# Mutations in an antibody Fv directed at an acylphosphatase

The target is an acylphosphatase from Beijerinckiaceae: MSERALHVRVTGRVQGVNYRNFTVTAARGLAVEGWVRNCEDGSVEAALRGPGQALSDLIGIMRKGPPQGQVDDLEVRSADHGAAAEPPRDAYVF

The starting Fv, numbered sequentially along each chain: VH: QVQLQESGPGLVKPSQTLSLTCTVSAYSINSFVSWNWIRQHPGKGLEWIGYILFNGITDYNPSLKSRVTISRDTSKNQFSLKLSSVTAADTAVYYCARRDLGKSFYSWGQGTTLTVSS VL: DIQMTQSPSSLSASVGDRVTITCRASQNIDVALAWYQQKPGKVPKPLIYSASKLQSGVPSRFSGSGSGTDFTLTISSLQPEDVATYFCHQSYPFSTTFGAGTKLELK

Here is the predicted structure of the unmutated complex.
Amino acid sequence: MSERALHVRVTGRVQGVNYRNFTVTAARGLAVEGWVRNCEDGSVEAALRGPGQALSDLIGIMRKGPPQGQVDDLEVRSADHGAAAEPPRDAYVF
Amino acid sequence: QVQLQESGPGLVKPSQTLSLTCTVSAYSINSFVSWNWIRQHPGKGLEWIGYILFNGITDYNPSLKSRVTISRDTSKNQFSLKLSSVTAADTAVYYCARRDLGKSFYSWGQGTTLTVSS
Amino acid sequence: DIQMTQSPSSLSASVGDRVTITCRASQNIDVALAWYQQKPGKVPKPLIYSASKLQSGVPSRFSGSGSGTDFTLTISSLQPEDVATYFCHQSYPFSTTFGAGTKLELK
């Protein structure tokens, strides 16, 4: 199966609203591998690896976010080598 | 084999609320999918109305959003469409459709015709 | 909203011809595109998913290509049973829009 790797940065009210667990649950349901973490600037970032449609669905779910949060923006870029690096220590891995 | 069956009134008067139900068999409404309503106007293409996800999150076509509610009844293994303030422009074949998350294609019901007429 | 522009709106071709139908997305949708065949009075039948992957049970004369904004459905050698209307649809970033369709007829 052809896989892609993406890096995602999410801004808005996305920390302290269960965003990381929300993302982990969705990623596991889609069999997308990677990690998600809170950044010091208040954003959330993730590295995602999986089939193209699964990544598209996960991004769509992440853009909606959990009910207590509010996503202002979600940026996606190619991360051909980023998903192969070790996850940050503070990341939720999936 | 997953089966989807639309049911509803067939004929609705202008300004009323259309209510359609999709009954799902051989597959749980709680499965990791999106449950969709899609319509096709006479002689025209397909128009996506909206979805309800496995976890209850909804989203709607912006052109219809103010008039649409999609809901589910897990005890009956059903999901439903309400479209308020209908006009003749809402006359169409209405389909319910399932899309497994991670897949890009729909599994379709048989469709039910709604006519909006005085 | 992501608009899908499908062309041509109609097409006539002979048995054995190579047929090409295109869809263009108003934004990058990666490979989140599917192709459908719909015959009169019938529900749409999926042909291609993830832009290029053939749905099970679909004849190998059907193929899809493209990523990003430009997508193509190809029928390598048209058969009489391929007379239908063909639609694309996108599901990125999760909302759905459909192309207007291409009506394919035999000459």

All structures and effects described here come from computation, and none has been measured by experiment.

1. If tryptophan's smaller aromatic relative tyrosine goes in place of VH Phe32, the starting design is predicted to remain the better binder. In CDR-H1, the phenylalanine rests against Gly29 and Leu30 on a target helix. Tyrosine keeps Gly29 and hydrogen-bonds to the backbone of target Thr25, but gives up Leu30, which VH Leu101 picks up. The new polar bond apparently does not make up for the altered nonpolar fit.

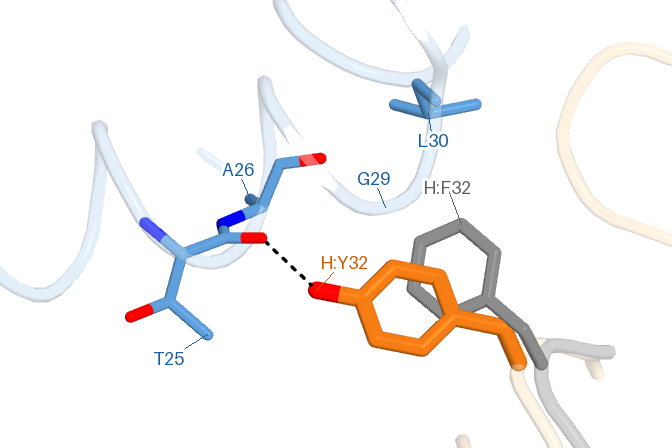
Tyrosine in place of VH Phe32 near target Thr25, Gly29 and Leu30, with the old side chain gray, the new one orange and target residues blue. Dashes in these pictures mark polar contacts in a single prediction; some don't hold up in repeat predictions, and the text doesn't count them.

2. With isoleucine in place of VL Pro93, predicted engagement of the target intensifies. This CDR-L3 proline only grazes Ser56, Gly60 and Arg63 on a second target helix. Isoleucine settles against target Ile59, Gly60 and Arg63, and its backbone hydrogen-bonds to Ser56. Both changes plausibly help, since isoleucine offers a projecting nonpolar side chain and the backbone NH that proline lacks. This variant becomes the incumbent.

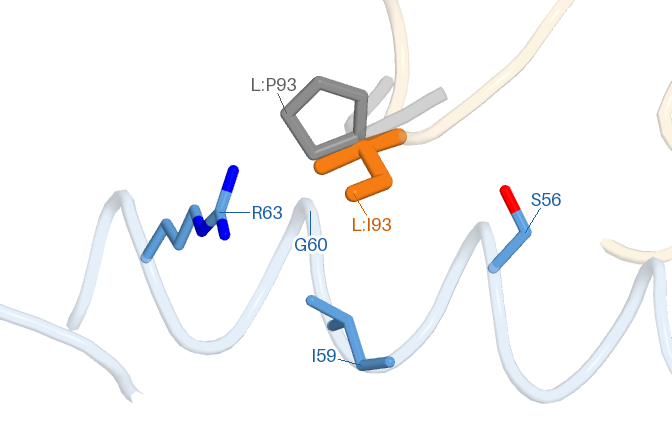
Isoleucine in place of VL Pro93, with target Ser56, Ile59, Gly60 and Arg63.

3. For the variant with lysine in place of VL Ser50, binding probably deteriorates sharply. The serine, in CDR-L2, lightly brushes target Gln53. With lysine the complex cannot be modelled reliably, so there are no new contacts to read. A long, charged side chain may not fit where a small one sat, and the incumbent stays.

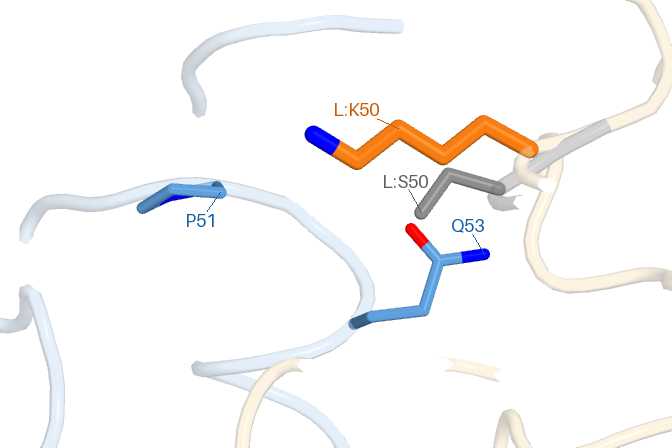
Lysine in place of VL Ser50, with target Pro51 and Gln53.

4. In the variant with tyrosine in place of VH Arg99, predicted recognition of the target is improved over the incumbent. The CDR-H3 arginine forms a salt bridge with target Asp57, whereas tyrosine both hydrogen-bonds to that residue and lies against it. Elsewhere VH Phe54 gains contact with target Phe22, VH Leu101 with Ile61 and VL Val31 with Gln53, while VL Tyr92 leaves Ser56. A closer overall fit seems to outweigh the lost charge pair. The new incumbent carries VH Tyr99 and VL Ile93.

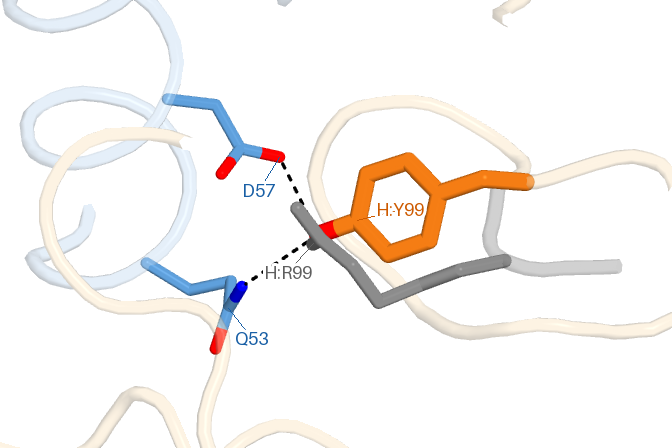
Tyrosine in place of VH Arg99, with target Gln53 and Asp57.

5. If you put glutamine in place of VH Asp59, predicted binding goes down steeply. The aspartate, in CDR-H2, lies alongside target Lys64 and forms a salt bridge with it. The glutamine variant has no dependable docked arrangement and is dropped. Glutamine is longer and neutral, so this salt bridge may be harder to spare than the one to target Asp57.

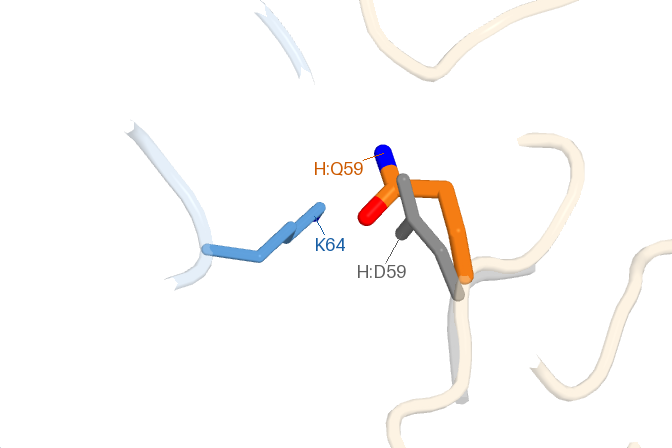
Glutamine in place of VH Asp59, overlaid on the incumbent's pose, with target Lys64.

6. If asparagine goes in place of VH Gly102, the incumbent is expected to be by far the better binder. This CDR-H3 glycine hydrogen-bonds through its backbone to target Asp57. With asparagine, the placement of the Fv becomes uncertain. A backbone so close to the target may leave no room for a side chain, or the loop may need a conformation that glycine adopts most easily.

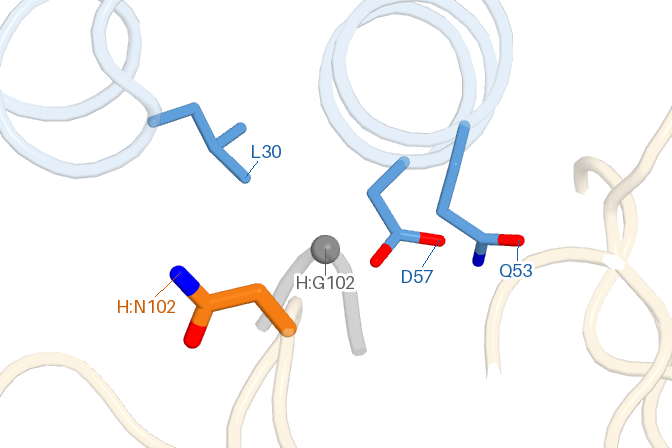
Asparagine in place of VH Gly102, overlaid on the incumbent's pose, with target Leu30, Gln53 and Asp57.

7. With leucine in place of VL Phe94, modelled engagement of the target wanes markedly. The CDR-L3 ring covers target Asp57, Gly60 and Ile61, and the leucine variant yields no trustworthy complex. A glycine leaves an open patch on a helix that suits a flat ring, so the shape of phenylalanine probably matters as well as its hydrophobicity. Phenylalanine is kept.

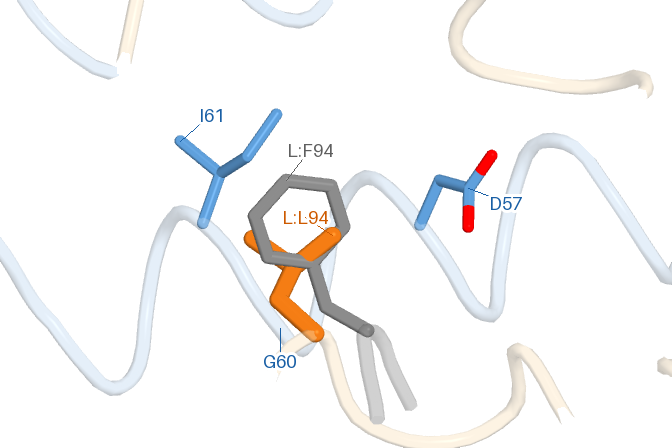
Leucine in place of VL Phe94, with target Asp57, Gly60 and Ile61.

8. For the variant with valine in place of VH Leu101, binding probably deteriorates a great deal. Leucine reaches from CDR-H3 to target Ile61, while the valine variant cannot be positioned with confidence. Valine is shorter and branches next to the backbone, so it may fall short of Ile61 or disturb the loop beside VH Gly102. The incumbent stands.

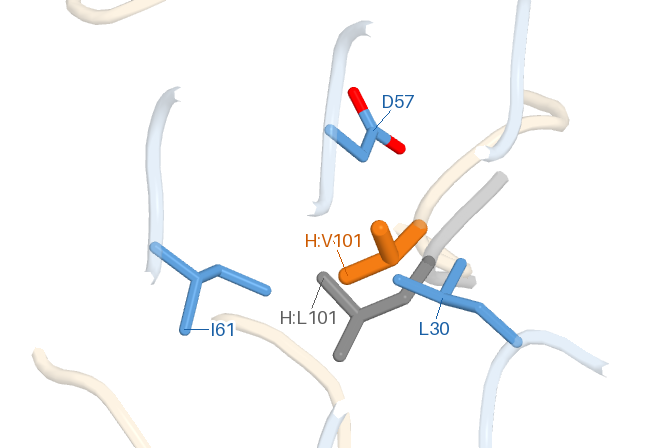
Valine in place of VH Leu101, overlaid on the incumbent's pose, with target Leu30, Asp57 and Ile61.

9. In the variant with glutamate in place of VH Phe54, predicted recognition is far poorer than in the incumbent. The CDR-H2 phenylalanine meets target Phe22, ring against ring, but glutamate finds no lasting partner. The Fv shifts on the target, separating VH Phe32 from target Gly29 and VL Val31 from target Gln53. A carboxylate is likely a poor match for this aromatic surface, and the mutation is discarded.

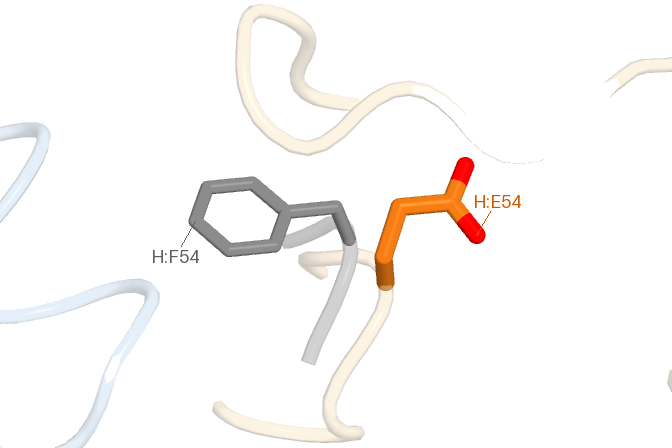
Glutamate in place of VH Phe54, with the earlier binder overlaid on the new pose and no target residue near enough to draw.

10. If you put serine in place of VL Val31, predicted binding goes down. The CDR-L1 valine sits against Gly52 and Gln53 at the start of the second target helix, whereas serine makes only a glancing contact with Gln53. VH Ile57 gains contact with target Pro66, but this apparently does not offset the lost nonpolar cover. Valine stays.

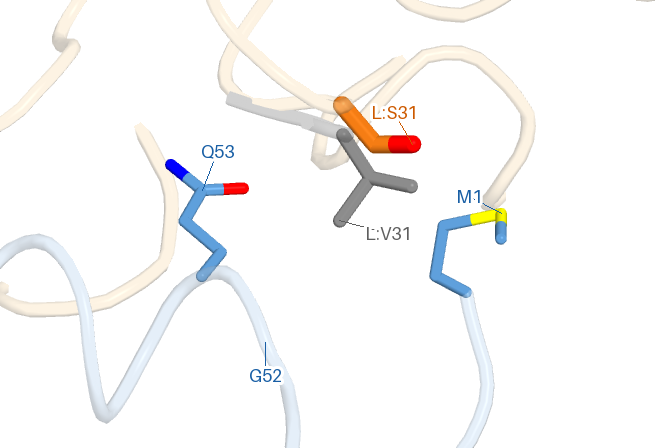
Serine in place of VL Val31, with target Met1, Gly52 and Gln53.

11. If glycine goes in place of VL Leu33, the incumbent is predicted to be roughly matched as a binder. Neither residue makes sustained contact with the target from this CDR-L1 position. Indirectly, VH Leu101 gains target Leu30 and the VL Ser91 backbone bonds to target Gln53, while VH Phe54 loses target Phe22 and VL Val31 loses Gln53. These changes may cancel out, and the mutation is not carried forward.

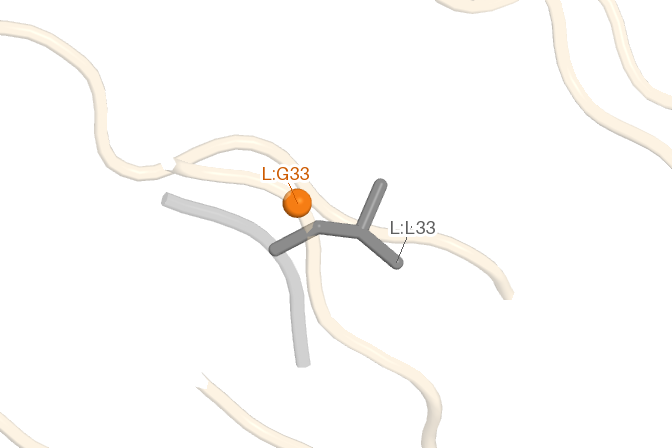
Glycine in place of VL Leu33, with no target residue near enough to draw.

12. With proline back in place of VL Ile93, computed engagement of the target wanes greatly. The backbone bond to target Ser56 disappears, and firm contact with Ile59 and Arg63 fades to a light touch. VH Phe54 and VL Val31 also lose target Phe22 and Gln53, although VH Ile57 and VL Tyr92 gain Pro66 and Ser56. Isoleucine thus appears to remain important alongside VH Tyr99, and it is retained.

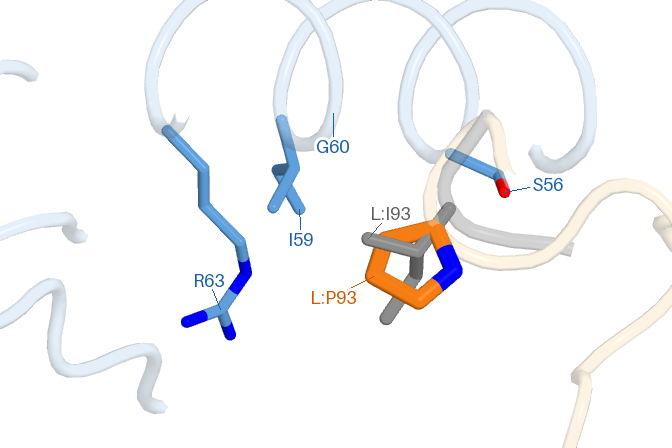
Proline in place of VL Ile93, with target Ser56, Ile59, Gly60 and Arg63.

13. For the variant with histidine in place of VH Gly102, binding probably deteriorates severely. Glycine brings its backbone up to target Asp57, and with an imidazole ring here no reliable complex emerges. As with asparagine, crowding or a strained loop is a likely cause. The incumbent is unchanged.

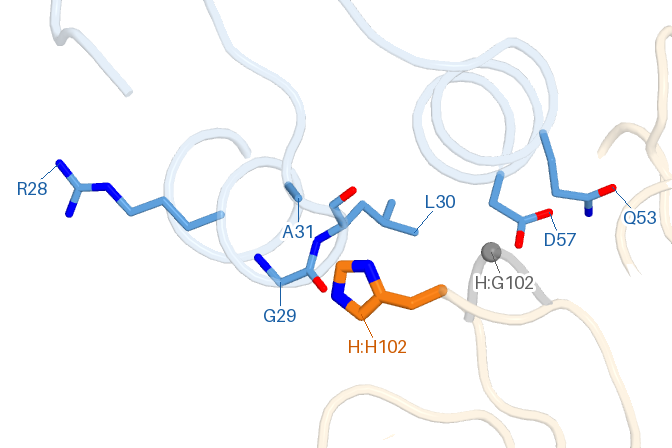
Histidine in place of VH Gly102, overlaid on the incumbent's pose, with target residues including Leu30, Gln53 and Asp57.

14. In the variant with serine in place of VL Ala32, predicted recognition is improved over the incumbent. The CDR-L1 alanine scarcely reaches target Gln53 and Ser56, while serine hydrogen-bonds to Ser56. VH Leu101 also gains target Leu30, and VL Val31 loses target Gln53. The hydroxyl seems to supply a polar partner with little added bulk. VL Ser32 joins VL Ile93 and VH Tyr99 in the new incumbent.

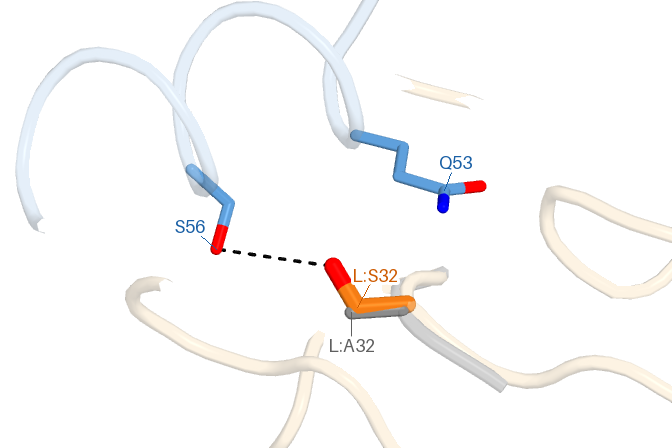
Serine in place of VL Ala32, with target Gln53 and Ser56.

15. If you put serine in place of VH Gly102, predicted binding drops a long way. The incumbent has its backbone bond to target Asp57, whereas the variant has no well-defined position on the target. Even a small side chain fares like asparagine and histidine, which suggests that the site needs glycine itself, for its size or its backbone freedom. Glycine remains.

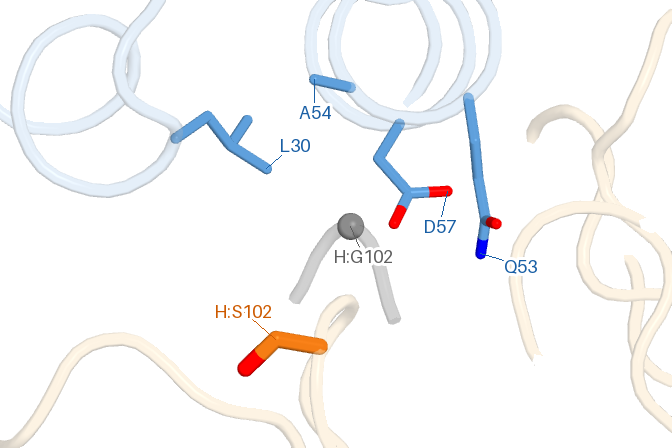
Serine in place of VH Gly102, overlaid on the incumbent's pose, with target Leu30, Gln53, Ala54 and Asp57.

16. If serine goes in place of VL Ile93, the incumbent is expected to be much the better binder. Isoleucine lies against target Ser56, Ile59 and Arg63 and bonds to Ser56 through its backbone. The serine variant cannot be docked convincingly. Unlike proline, serine has a backbone NH, so that group alone seems insufficient and the nonpolar side chain is probably needed too.

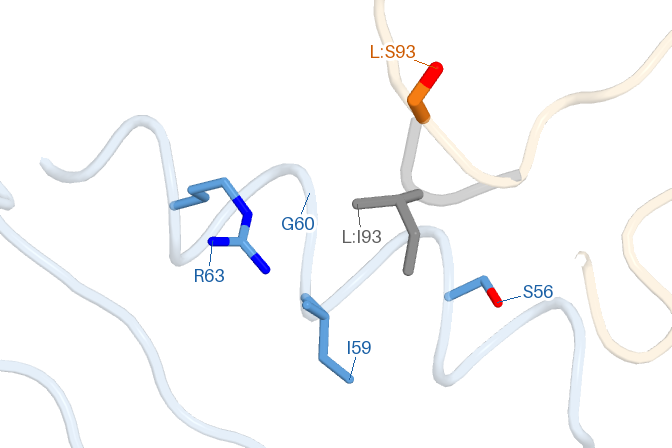
Serine in place of VL Ile93, with target Ser56, Ile59, Gly60 and Arg63.

17. With histidine in place of VL Ser50, predicted engagement of the target wanes substantially. In the incumbent, this serine hydrogen-bonds to target Gln53 through both backbone and side chain. Histidine only leans against target Met1 and Gln53. VL Ser32 switches from target Ser56 to Gln53 and the VL Ser91 backbone gains a bond to Gln53, but the VH Lys103 backbone loses its own, and VL Val31 leaves target Gly52. Together with lysine, this suggests that larger residues upset the polar network here. The mutation is not kept.

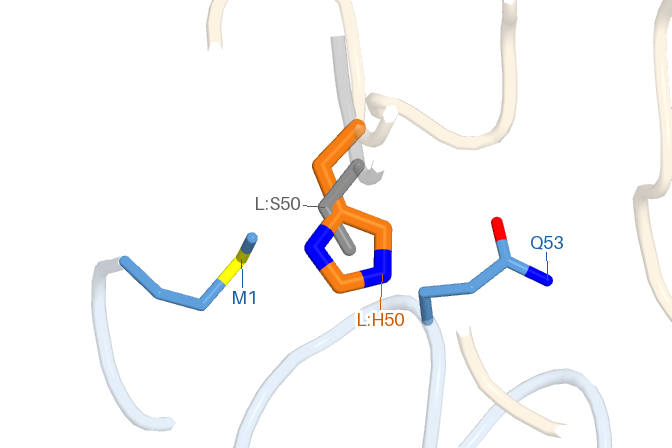
Histidine in place of VL Ser50, with target Met1 and Gln53.

The best design overall is variant 14, with tyrosine in place of VH Arg99, serine in place of VL Ala32 and isoleucine in place of VL Pro93. It is predicted to bind far better than the starting Fv, and its interface is modelled with confidence.

Its sequence is: VH: QVQLQESGPGLVKPSQTLSLTCTVSAYSINSFVSWNWIRQHPGKGLEWIGYILFNGITDYNPSLKSRVTISRDTSKNQFSLKLSSVTAADTAVYYCARYDLGKSFYSWGQGTTLTVSS VL: DIQMTQSPSSLSASVGDRVTITCRASQNIDVSLAWYQQKPGKVPKPLIYSASKLQSGVPSRFSGSGSGTDFTLTISSLQPEDVATYFCHQSYIFSTTFGAGTKLELK

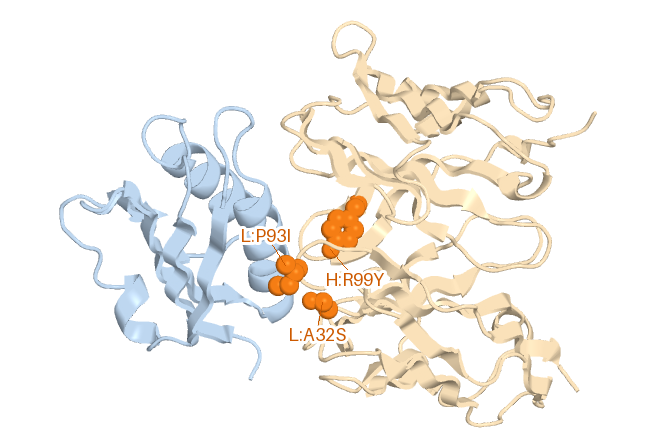
The whole final complex, with the target pale blue, the Fv pale orange and the side chains that differ from the start as orange spheres.

The predictions favor a binder that covers two target helices with well-fitted nonpolar side chains. For the helix spanning target Phe22 to Leu30, they favor phenylalanine at VH 54 against Phe22 and at VH 32 against Thr25, Ala26 and Gly29. Leucine at VH 101 bridges the helices at target Leu30 and Ile61. Along the second helix, they favor valine at VL 31 by target Gly52, isoleucine at VL 93 against Ile59 and Arg63, and an aromatic ring at VL 94 over Gly60.

The polar target residues appear to want closely placed partners. Asp57 is served by VH Tyr99 and the backbone of VH Gly102, Ser56 by VL Ser32 and the backbone of VL Ile93, and Gln53 by VL Ser50, VL Ser91, VH Tyr99 and the backbone of VH Lys103. Target Lys64 favors aspartate at VH 59. VL Asp30 likewise pairs with target Arg4, though no variant tests it.

The predictions argue against adding a side chain at VH 102, enlarging VL Ser50, neutralizing VH Asp59, placing an acid opposite target Phe22 or restoring proline at VL 93. They also disfavor trimming the nonpolar contacts or making them polar, even by substitutions that look conservative.